# A nanobody against a bacterial carrier domain

A glutamate, set between an aspartate and a tyrosine near the end of a helix, marked this site on a bacterial carrier domain-containing protein.

Target: MLDEKQLKDTVLAYVKDEYVEDEEEADELTPDTPLISGGIVDSFSMVSLKVFLEKRYQIQIPDADATPQSFDTVNKIVELVKRFKGE

Starting nanobody: QVQLQESGGGLVQAGGSLRLSCTVSGRIGDFSASGWFRQAAGKGREFVAAMRWYRDKAYHTDSVKGRFTISKDSAKNTMYLQMNSLKPEDTAVYYCAHVGFPVNIRDLEDYDNWGQGTQVTVSS

In silico complex, binder last:
């Protein structure tokens, strides 16, 4: 069963742990922080993030749905995971 | 499939240093990781340090932060663990490990290729 709060917390923690090197910057990260448009996660890192989500939640996210717009915040990523997990 | 070759273990006095090496043979995937786990006598295998091959971010367990440093030489497909300020508690068999994509980079269950292990013994 997919717990939305746990999903959000897990994705946020993964982004901080994997893509943010500065502790002060990591502490300021929120579920609404622009990841792609804000320069925190580049295009190659977006591919690795997609693979993480697919493996962790046992889903497949088509390339057409894995866009800079749909991956730009933790909240948007959460909605994407819920969509492919529930559908 | 990769193969792992470890070296650098041995006997050292407390406060001393050792450097472990792990050479990865075979195809290294774009998002793969290698790292070090250790197993003290009578205990389970525990995470020490890891690094993804495509980027420079390192992961260390809290008890070794500031003393151990993982690094890599991508040209030689070799990962290193520099162990400084060694304590008797660091005595263990150290295993190099590799995985194509770790979901949880610190979890031993994510790793599917293992070295033979090298003994590190720190005398008081």
């Amino acid at each position: 069963m997919l717990d939305e709060k746990q999903l959000k917390d897990t994705v946020l923690a993964y982004v901080k742990d994997e893509y943010v090197e500065d502790e002060e910057e990591a502490d300021e990260l929120t579920p609404d922080t622009p990841l792609i448009s804000g320069g925190i996660v580049d295009s190659f890192s977006m591919v690795s993030l997609k693979v993480f989500l697919e493996k962790r939640y046992q889903i497949q996210i088509p390339d057409a749905d894995a866009t800079p717009q749909s991956f730009d915040t933790v909240n948007k990523i959460v909605e994407l995971v819920k969509r492919f997990k529930g559908e | 499939q990769v193969q792992l070759q470890e070296s650098g273990g041995g006997l050292v006095q407390a406060g001393g240093s050792l450097r472990l090496s792990c050479t990865v043979s075979g195809r290294i995937g774009d998002f793969s990781a290698s790292g070090w786990f250790r197993q003290a006598a009578g205990k389970g295998r525990e995470f020490v340090a890891a690094m993804r091959w495509y980027r420079d971010k390192a992961y260390h367990t809290d008890s070794v932060k500031g003393r151990f440093t993982i690094s890599k030489d991508s040209a030689k497909n070799t990962m290193y663990l520099q162990m400084n300020s060694l304590k008797p508690e660091d005595t263990a068999v150290y295993y190099c490990a590799h995985v194509g994509f770790p979901v949880n980079i610190r979890d031993l269950e994510d790793y599917d290729n293992w070295g033979q292990g090298t003994q590190v013994t720190v005398s008081s």

That glutamate was the target's E18 (both chains are numbered sequentially, without an antibody scheme). The nanobody's CDR2 faced this acidic stretch, while its F31 and F101 lay against a more hydrophobic surface running from target F44 to F52. Every structure and outcome here came from computer prediction, with no laboratory measurement. Each step mutated the nanobody and was compared with the current lead, initially the starting design.

Step 1. The mutations were K57->G/V103->Q/R106->Y. K57 had hydrogen-bonded to the target backbone at D17 and V20, V103 had touched target F52, K55 and R56, and R106 had paired with target D17. Binding was predicted to be severely impaired, and no reliable pose emerged. Removing two positive charges beside an acidic patch may have contributed.

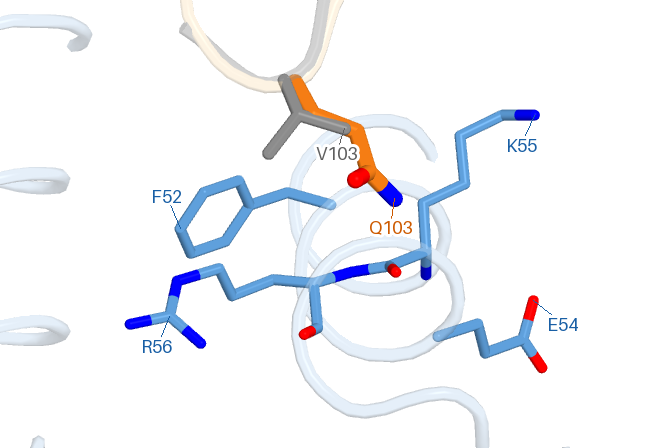
V103->Q overlaid on the earlier pose near target F52, K55 and R56, with the old side chain gray, the new one orange and target residues blue. Each close-up shows one of several predicted models, with close polar atoms joined by dashes; the discussion ignores those that don't recur across predictions.

Step 2. D30->V/Y54->F/F101->V altered an aspartate without steady contacts, a tyrosine touching target F44 and hydrogen-bonding to S48, and a ring resting on target V51, F52 and K55. The trio was predicted to impair binding greatly, leaving the placement uncertain. The missing hydroxyl or valine's short reach could have mattered.

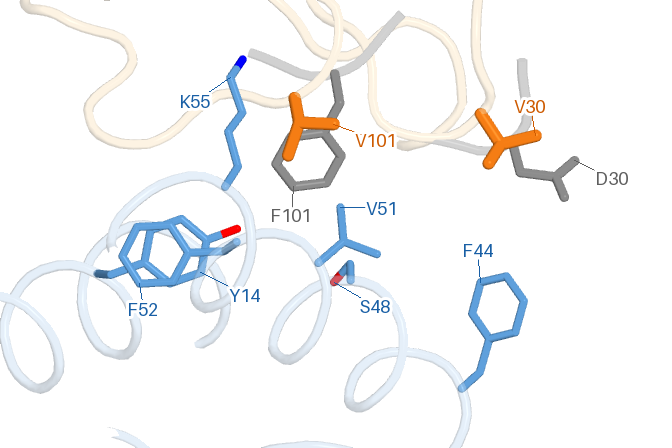
F101->V and D30->V, with target F44, S48, V51, F52 and K55.

Step 3. Y54->L/K57->R/F101->V changed the same two aromatics, plus the lysine that held the target backbone. Again predicted binding was heavily impaired, with no dependable pose. Both this step and the previous one removed Y54 and introduced V101, but neither isolated a cause.

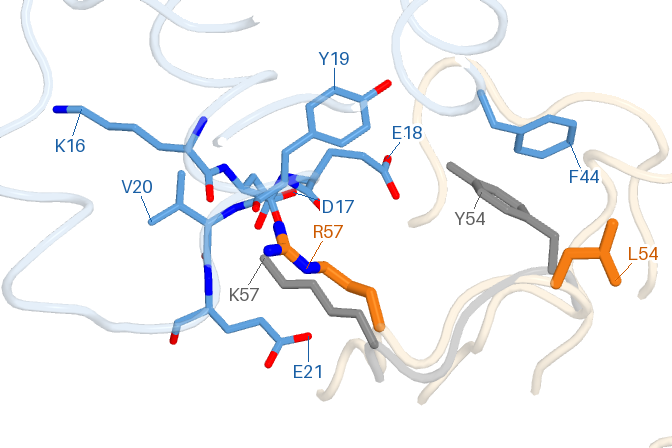
K57->R and Y54->L on the earlier pose, with target D17 to E21 and F44.

Step 4. F31->M replaced the CDR1 ring lying against target F44, V47 and S48. This alone was predicted to impair binding drastically, and the model could not place the nanobody with confidence. Flexible methionine apparently could not substitute for a broad, rigid ring.

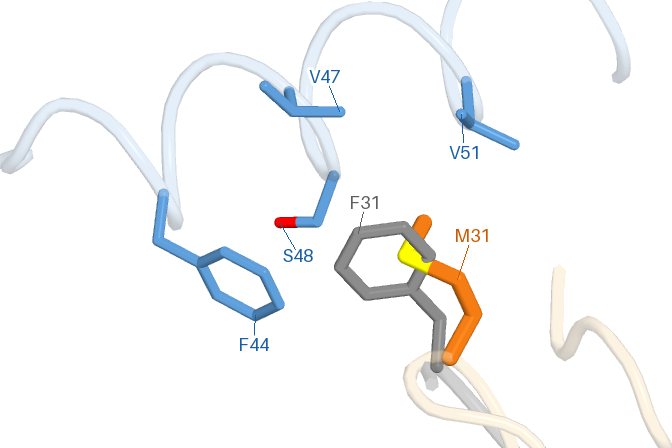
F31->M on the earlier pose, beside target F44, V47, S48 and V51.

Step 5. Of the residues changed in Y59->L/N104->I/I105->V, only Y59 had a steady contact, a hydrogen bond to target E18. The set was predicted to improve binding and became the current lead. L59 rested on target D17, I104 met Y14 and F52, and V105 grazed E18. Nanobody K65 gained a salt bridge to target E23, while R52 and Y54 lost hydrogen bonds to target Y14 and S48. Covering aromatic surface with isoleucine plausibly helped, though its share was unknown.

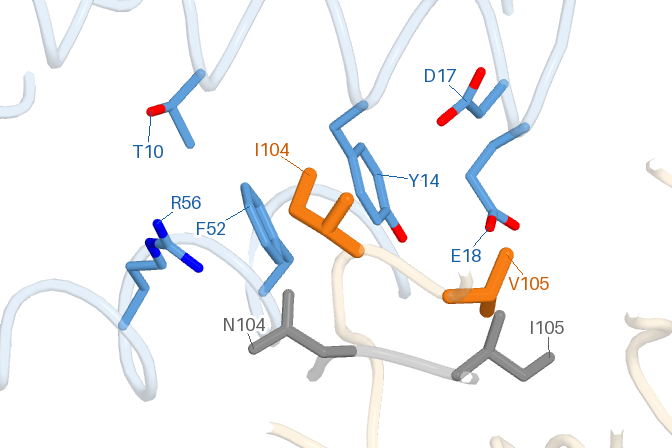
N104->I and I105->V, with target Y14, D17, E18 and F52.

Step 6. R52->K exchanged the arginine that formed a salt bridge with target E18. The swap was predicted to impair binding. Lysine kept the bridge, but nanobody K57 lost its hydrogen bond to target D17 and its packing on E18. Arginine's shape may have helped position CDR2.

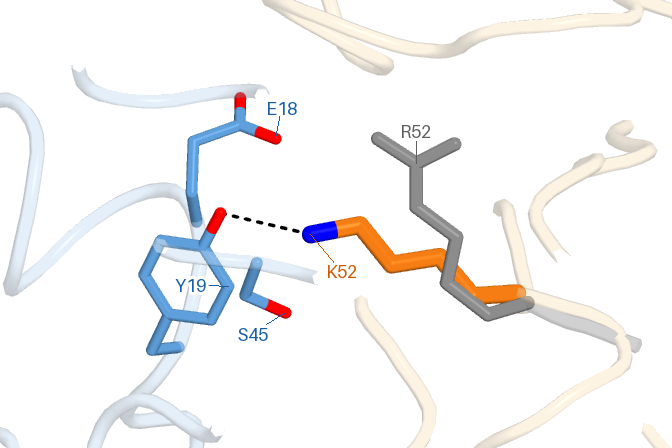
R52->K near target E18, Y19 and S45, with the old binder laid onto the new pose.

Step 7. F101->W enlarged a ring that by now leaned only on target K55. Predicted binding was essentially unchanged, so the current lead stayed. Tryptophan met the same lysine, suggesting that the extra surface found nothing more to cover.

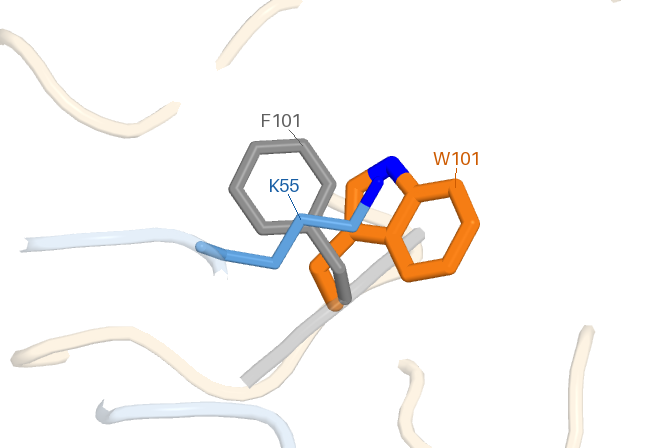
F101->W beside target K55.

Step 8. R52->L/Y54->H/K57->N replaced the partner of target E18, a tyrosine skimming E18 and S48, and the lysine lying along target D17 to E21. A steep impairment of binding was predicted, without a trustworthy pose. Losing two cations opposite so many carboxylates was a likely cause.

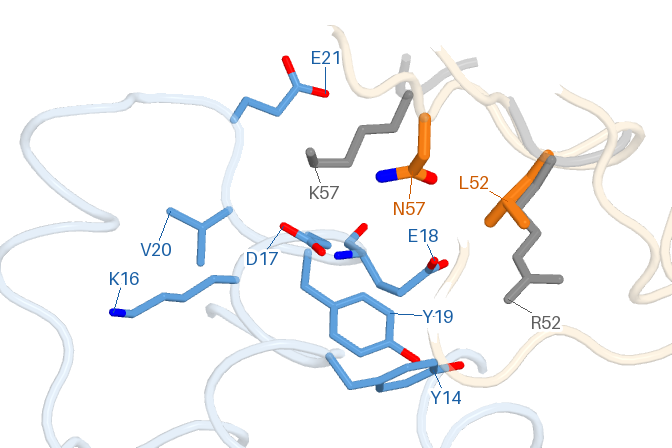
K57->N and R52->L on the earlier pose, with target Y14 and K16 to E21.

Step 9. I104->Y put a phenol where isoleucine had touched target Y14 and F52. It was predicted to impair binding. In a shifted pose, the tyrosine met target Y14 and E18 but left F52, and nanobody R55 released E18 and Y19. The larger ring probably fitted this spot poorly.

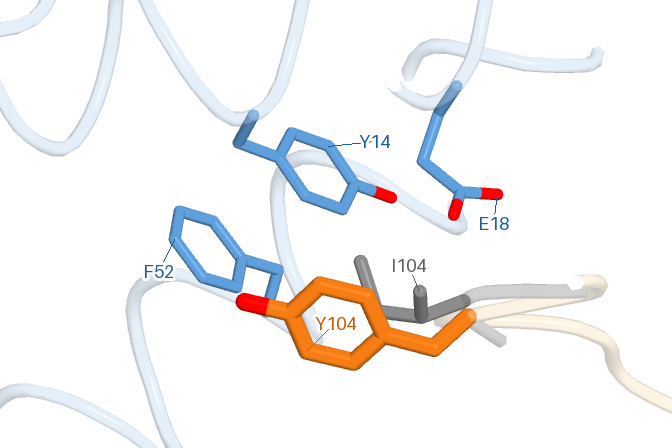
I104->Y with target Y14, E18 and F52, the old binder laid onto the new pose.

Step 10. R55->L removed an arginine that hydrogen-bonded to the backbone of target E18 and lay against Y19. Binding was predicted to be impaired. The nanobody moved, leaving leucine just brushing target D42 and S45. The position seemed to need a hydrogen-bond donor, which leucine's side chain lacks.

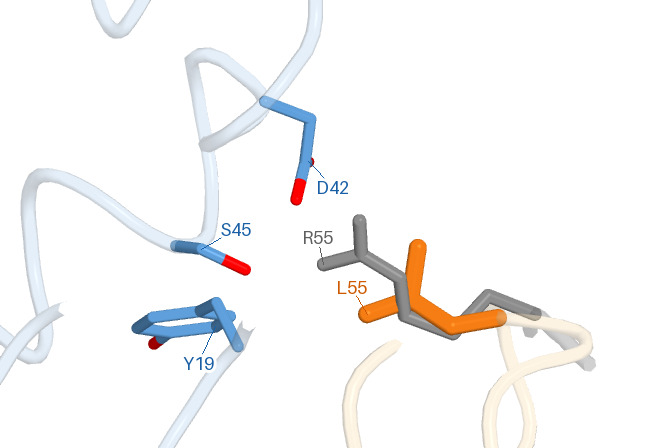
R55->L with target Y19, D42 and S45, the old binder laid onto the new pose.

Step 11. Y54->D replaced a tyrosine only lightly touching target E18 and S48. The mutation was predicted to impair binding sharply. The aspartate sat near target D42 in an altered pose, and nanobody R55 and K57 lost backbone bonds to target E18 and D17. Repulsion between like charges probably outweighed new CDR3 contacts.

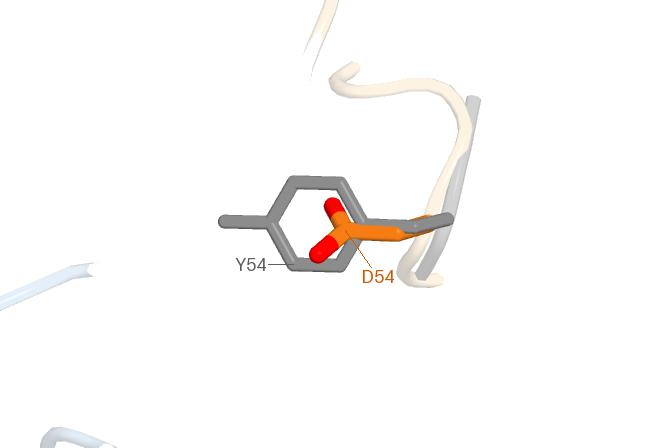
Y54->D with the old binder laid onto the new pose and no target residue near enough to draw.

Step 12. F31->I/R52->N/V103->P changed the ring on target V47, S48 and V51, the salt bridge to E18, and a valine grazing target Y14, E18 and F52. Together they were predicted to impair binding severely, and no convincing pose remained. Positions 31 and 52 had each been sensitive alone, and proline may also have bent CDR3.

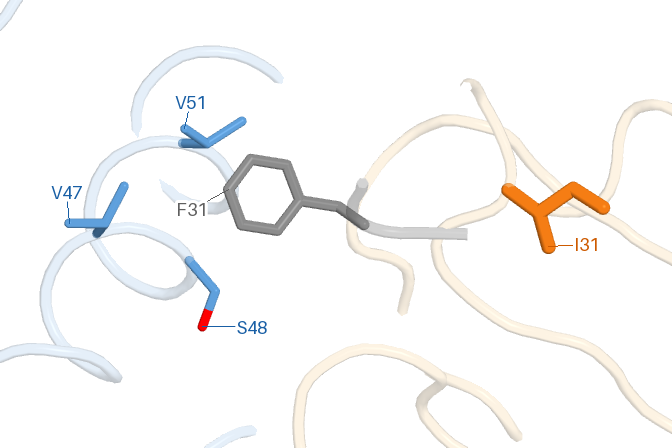
F31->I on the earlier pose, beside target V47, S48 and V51.

Step 13. R55->H/K57->L/V105->N altered the two residues bonded to the target backbone between D17 and V20, plus a valine skimming E18. The prediction was greatly impaired binding with no settled placement. Neither histidine nor leucine would readily replace a long, charged donor.

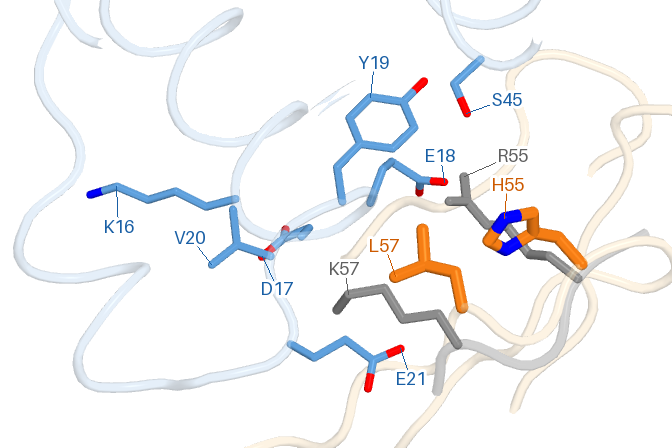
K57->L and R55->H on the earlier pose, with target K16 to E21 and S45.

Step 14. L59->G deleted the side chain resting on target D17. Binding was predicted to stay about level, and leucine was retained. Glycine scarcely reached target E21, and the pose slid, trading bonds to target D17 and E18 for others to Y19 and S45. Leucine's packing thus seemed dispensable.

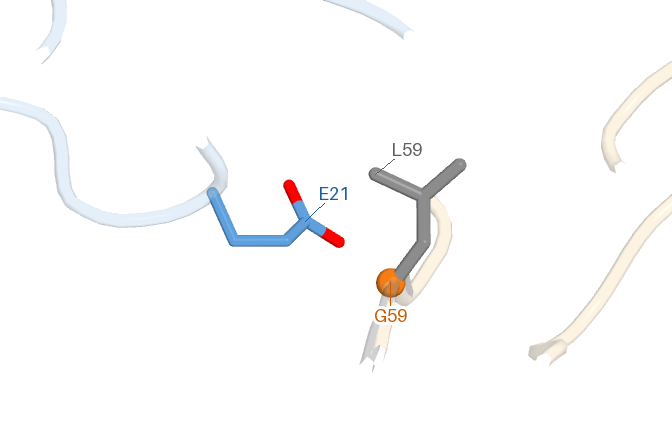
L59->G near target E21, with the old binder laid onto the new pose.

Step 15. F101->L trimmed the ring lying against target K55. This was predicted to improve binding, giving a new current lead. Leucine kept that contact, while nanobody P102 and I104 lost theirs with target Y14. The contacts did not explain the gain.

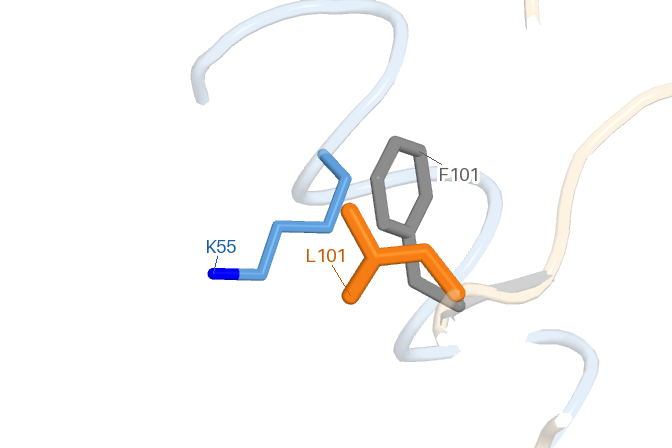
F101->L beside target K55.

Step 16. D110->N neutralized a CDR3 aspartate at the fringe of target R56. Predicted binding improved, and the mutation was carried forward. Asparagine made no steady contact, so the benefit may have come from carrying less negative charge toward an acidic target.

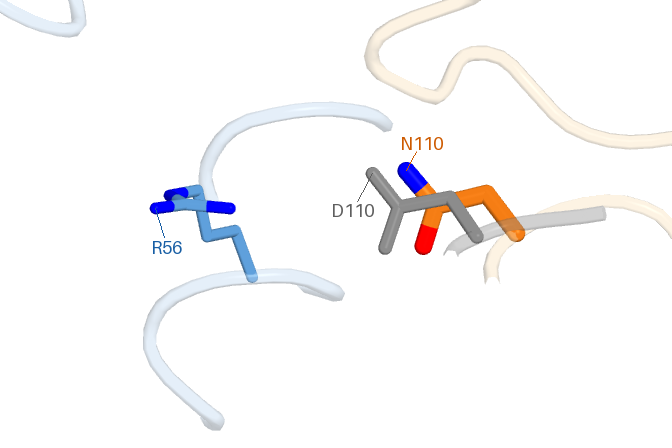
D110->N near target R56.

Step 17. R55->K swapped the arginine on target Y19 and the E18 backbone for another cation. No real change in binding was predicted, and the current lead stood. Lysine kept the backbone bond and traded Y19 packing for a salt bridge with E18, apparently an even exchange.

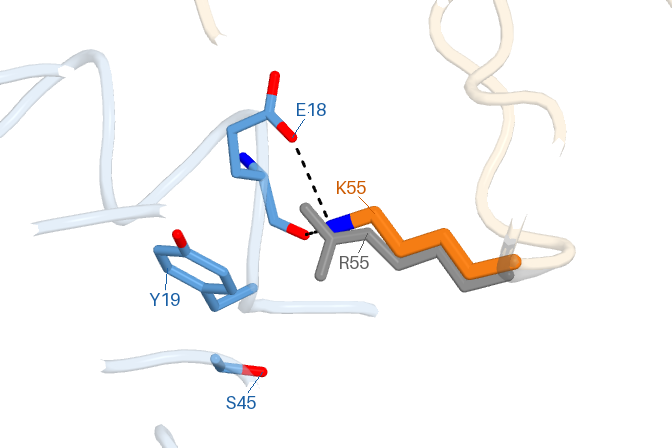
R55->K with target E18, Y19 and S45.

Step 18. S32->G/S34->T/R55->K paired that same swap with mutations of two CDR1 serines lacking steady target contacts. The combination was predicted to improve binding and became the current lead. Nanobody K55 again bonded to target E18, Y54 left target F44, and G32 and T34 made no lasting contact. Since the lysine alone had been neutral, the CDR1 changes probably contributed, perhaps through loop shape.

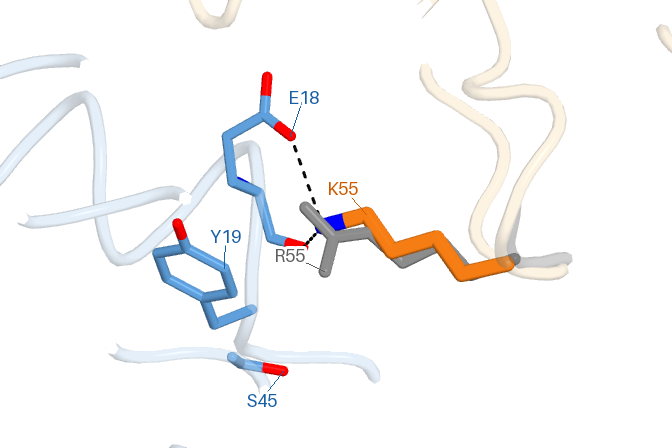
R55->K beside target E18, Y19 and S45.

Step 19. L59->K placed a cation where leucine had rested on target D17. It was predicted to impair binding markedly, although the lysine touched D17 and hydrogen-bonded to the backbone of D17 and V20. Nanobody K57 already used those backbone sites, so crowded positive charges were a possible explanation.

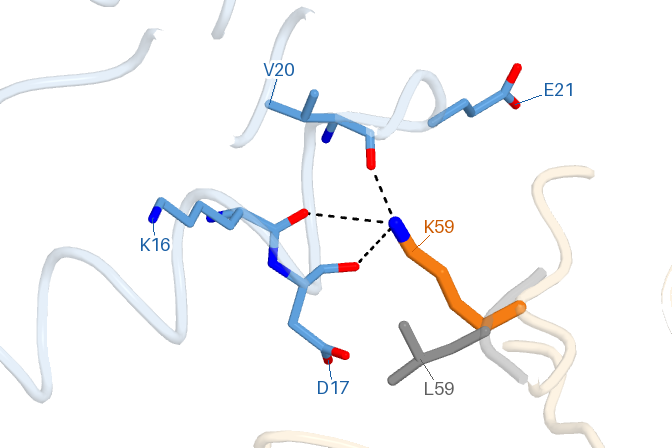
L59->K with target K16, D17, V20 and E21.

The best design came from step 18 and carried S32->G/S34->T/R55->K/Y59->L/F101->L/N104->I/I105->V/D110->N. It had a confidently modelled interface and was predicted to bind far better than the start.

Final nanobody: QVQLQESGGGLVQAGGSLRLSCTVSGRIGDFGATGWFRQAAGKGREFVAAMRWYKDKALHTDSVKGRFTISKDSAKNTMYLQMNSLKPEDTAVYYCAHVGLPVIVRDLENYDNWGQGTQVTVSS

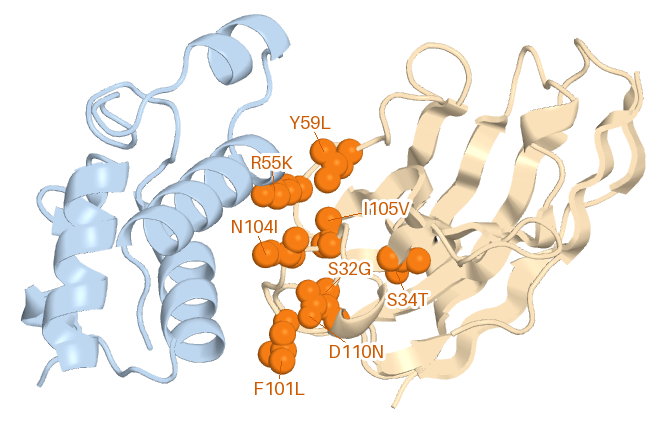
The final complex, with the target pale blue, the nanobody pale orange and side chains differing from the start as orange spheres.

For the target's acidic stretch, the predictions favored well-placed cations on the nanobody: arginine at 52 and lysine or arginine at 55 for E18, and lysine at 57 along the D17 to V20 backbone. R106 and K65 added salt bridges to target D17 and E23, though neither was tested alone. For the neighboring helix, they favored phenylalanine at nanobody 31 against target S48, leucine at 101 against target K55, and isoleucine at 104 against target F52, with P102 covering S48, V51 and F52. Asparagine was preferred to aspartate at nanobody 110.

The predictions argued against aspartate at nanobody 54, methionine at 31, leucine at 55, tyrosine at 104 and stripping the cations from CDR2. They also disfavored lysine at 52 and 59, so even on this acidic target, positive charge had to come in a suitable shape and place.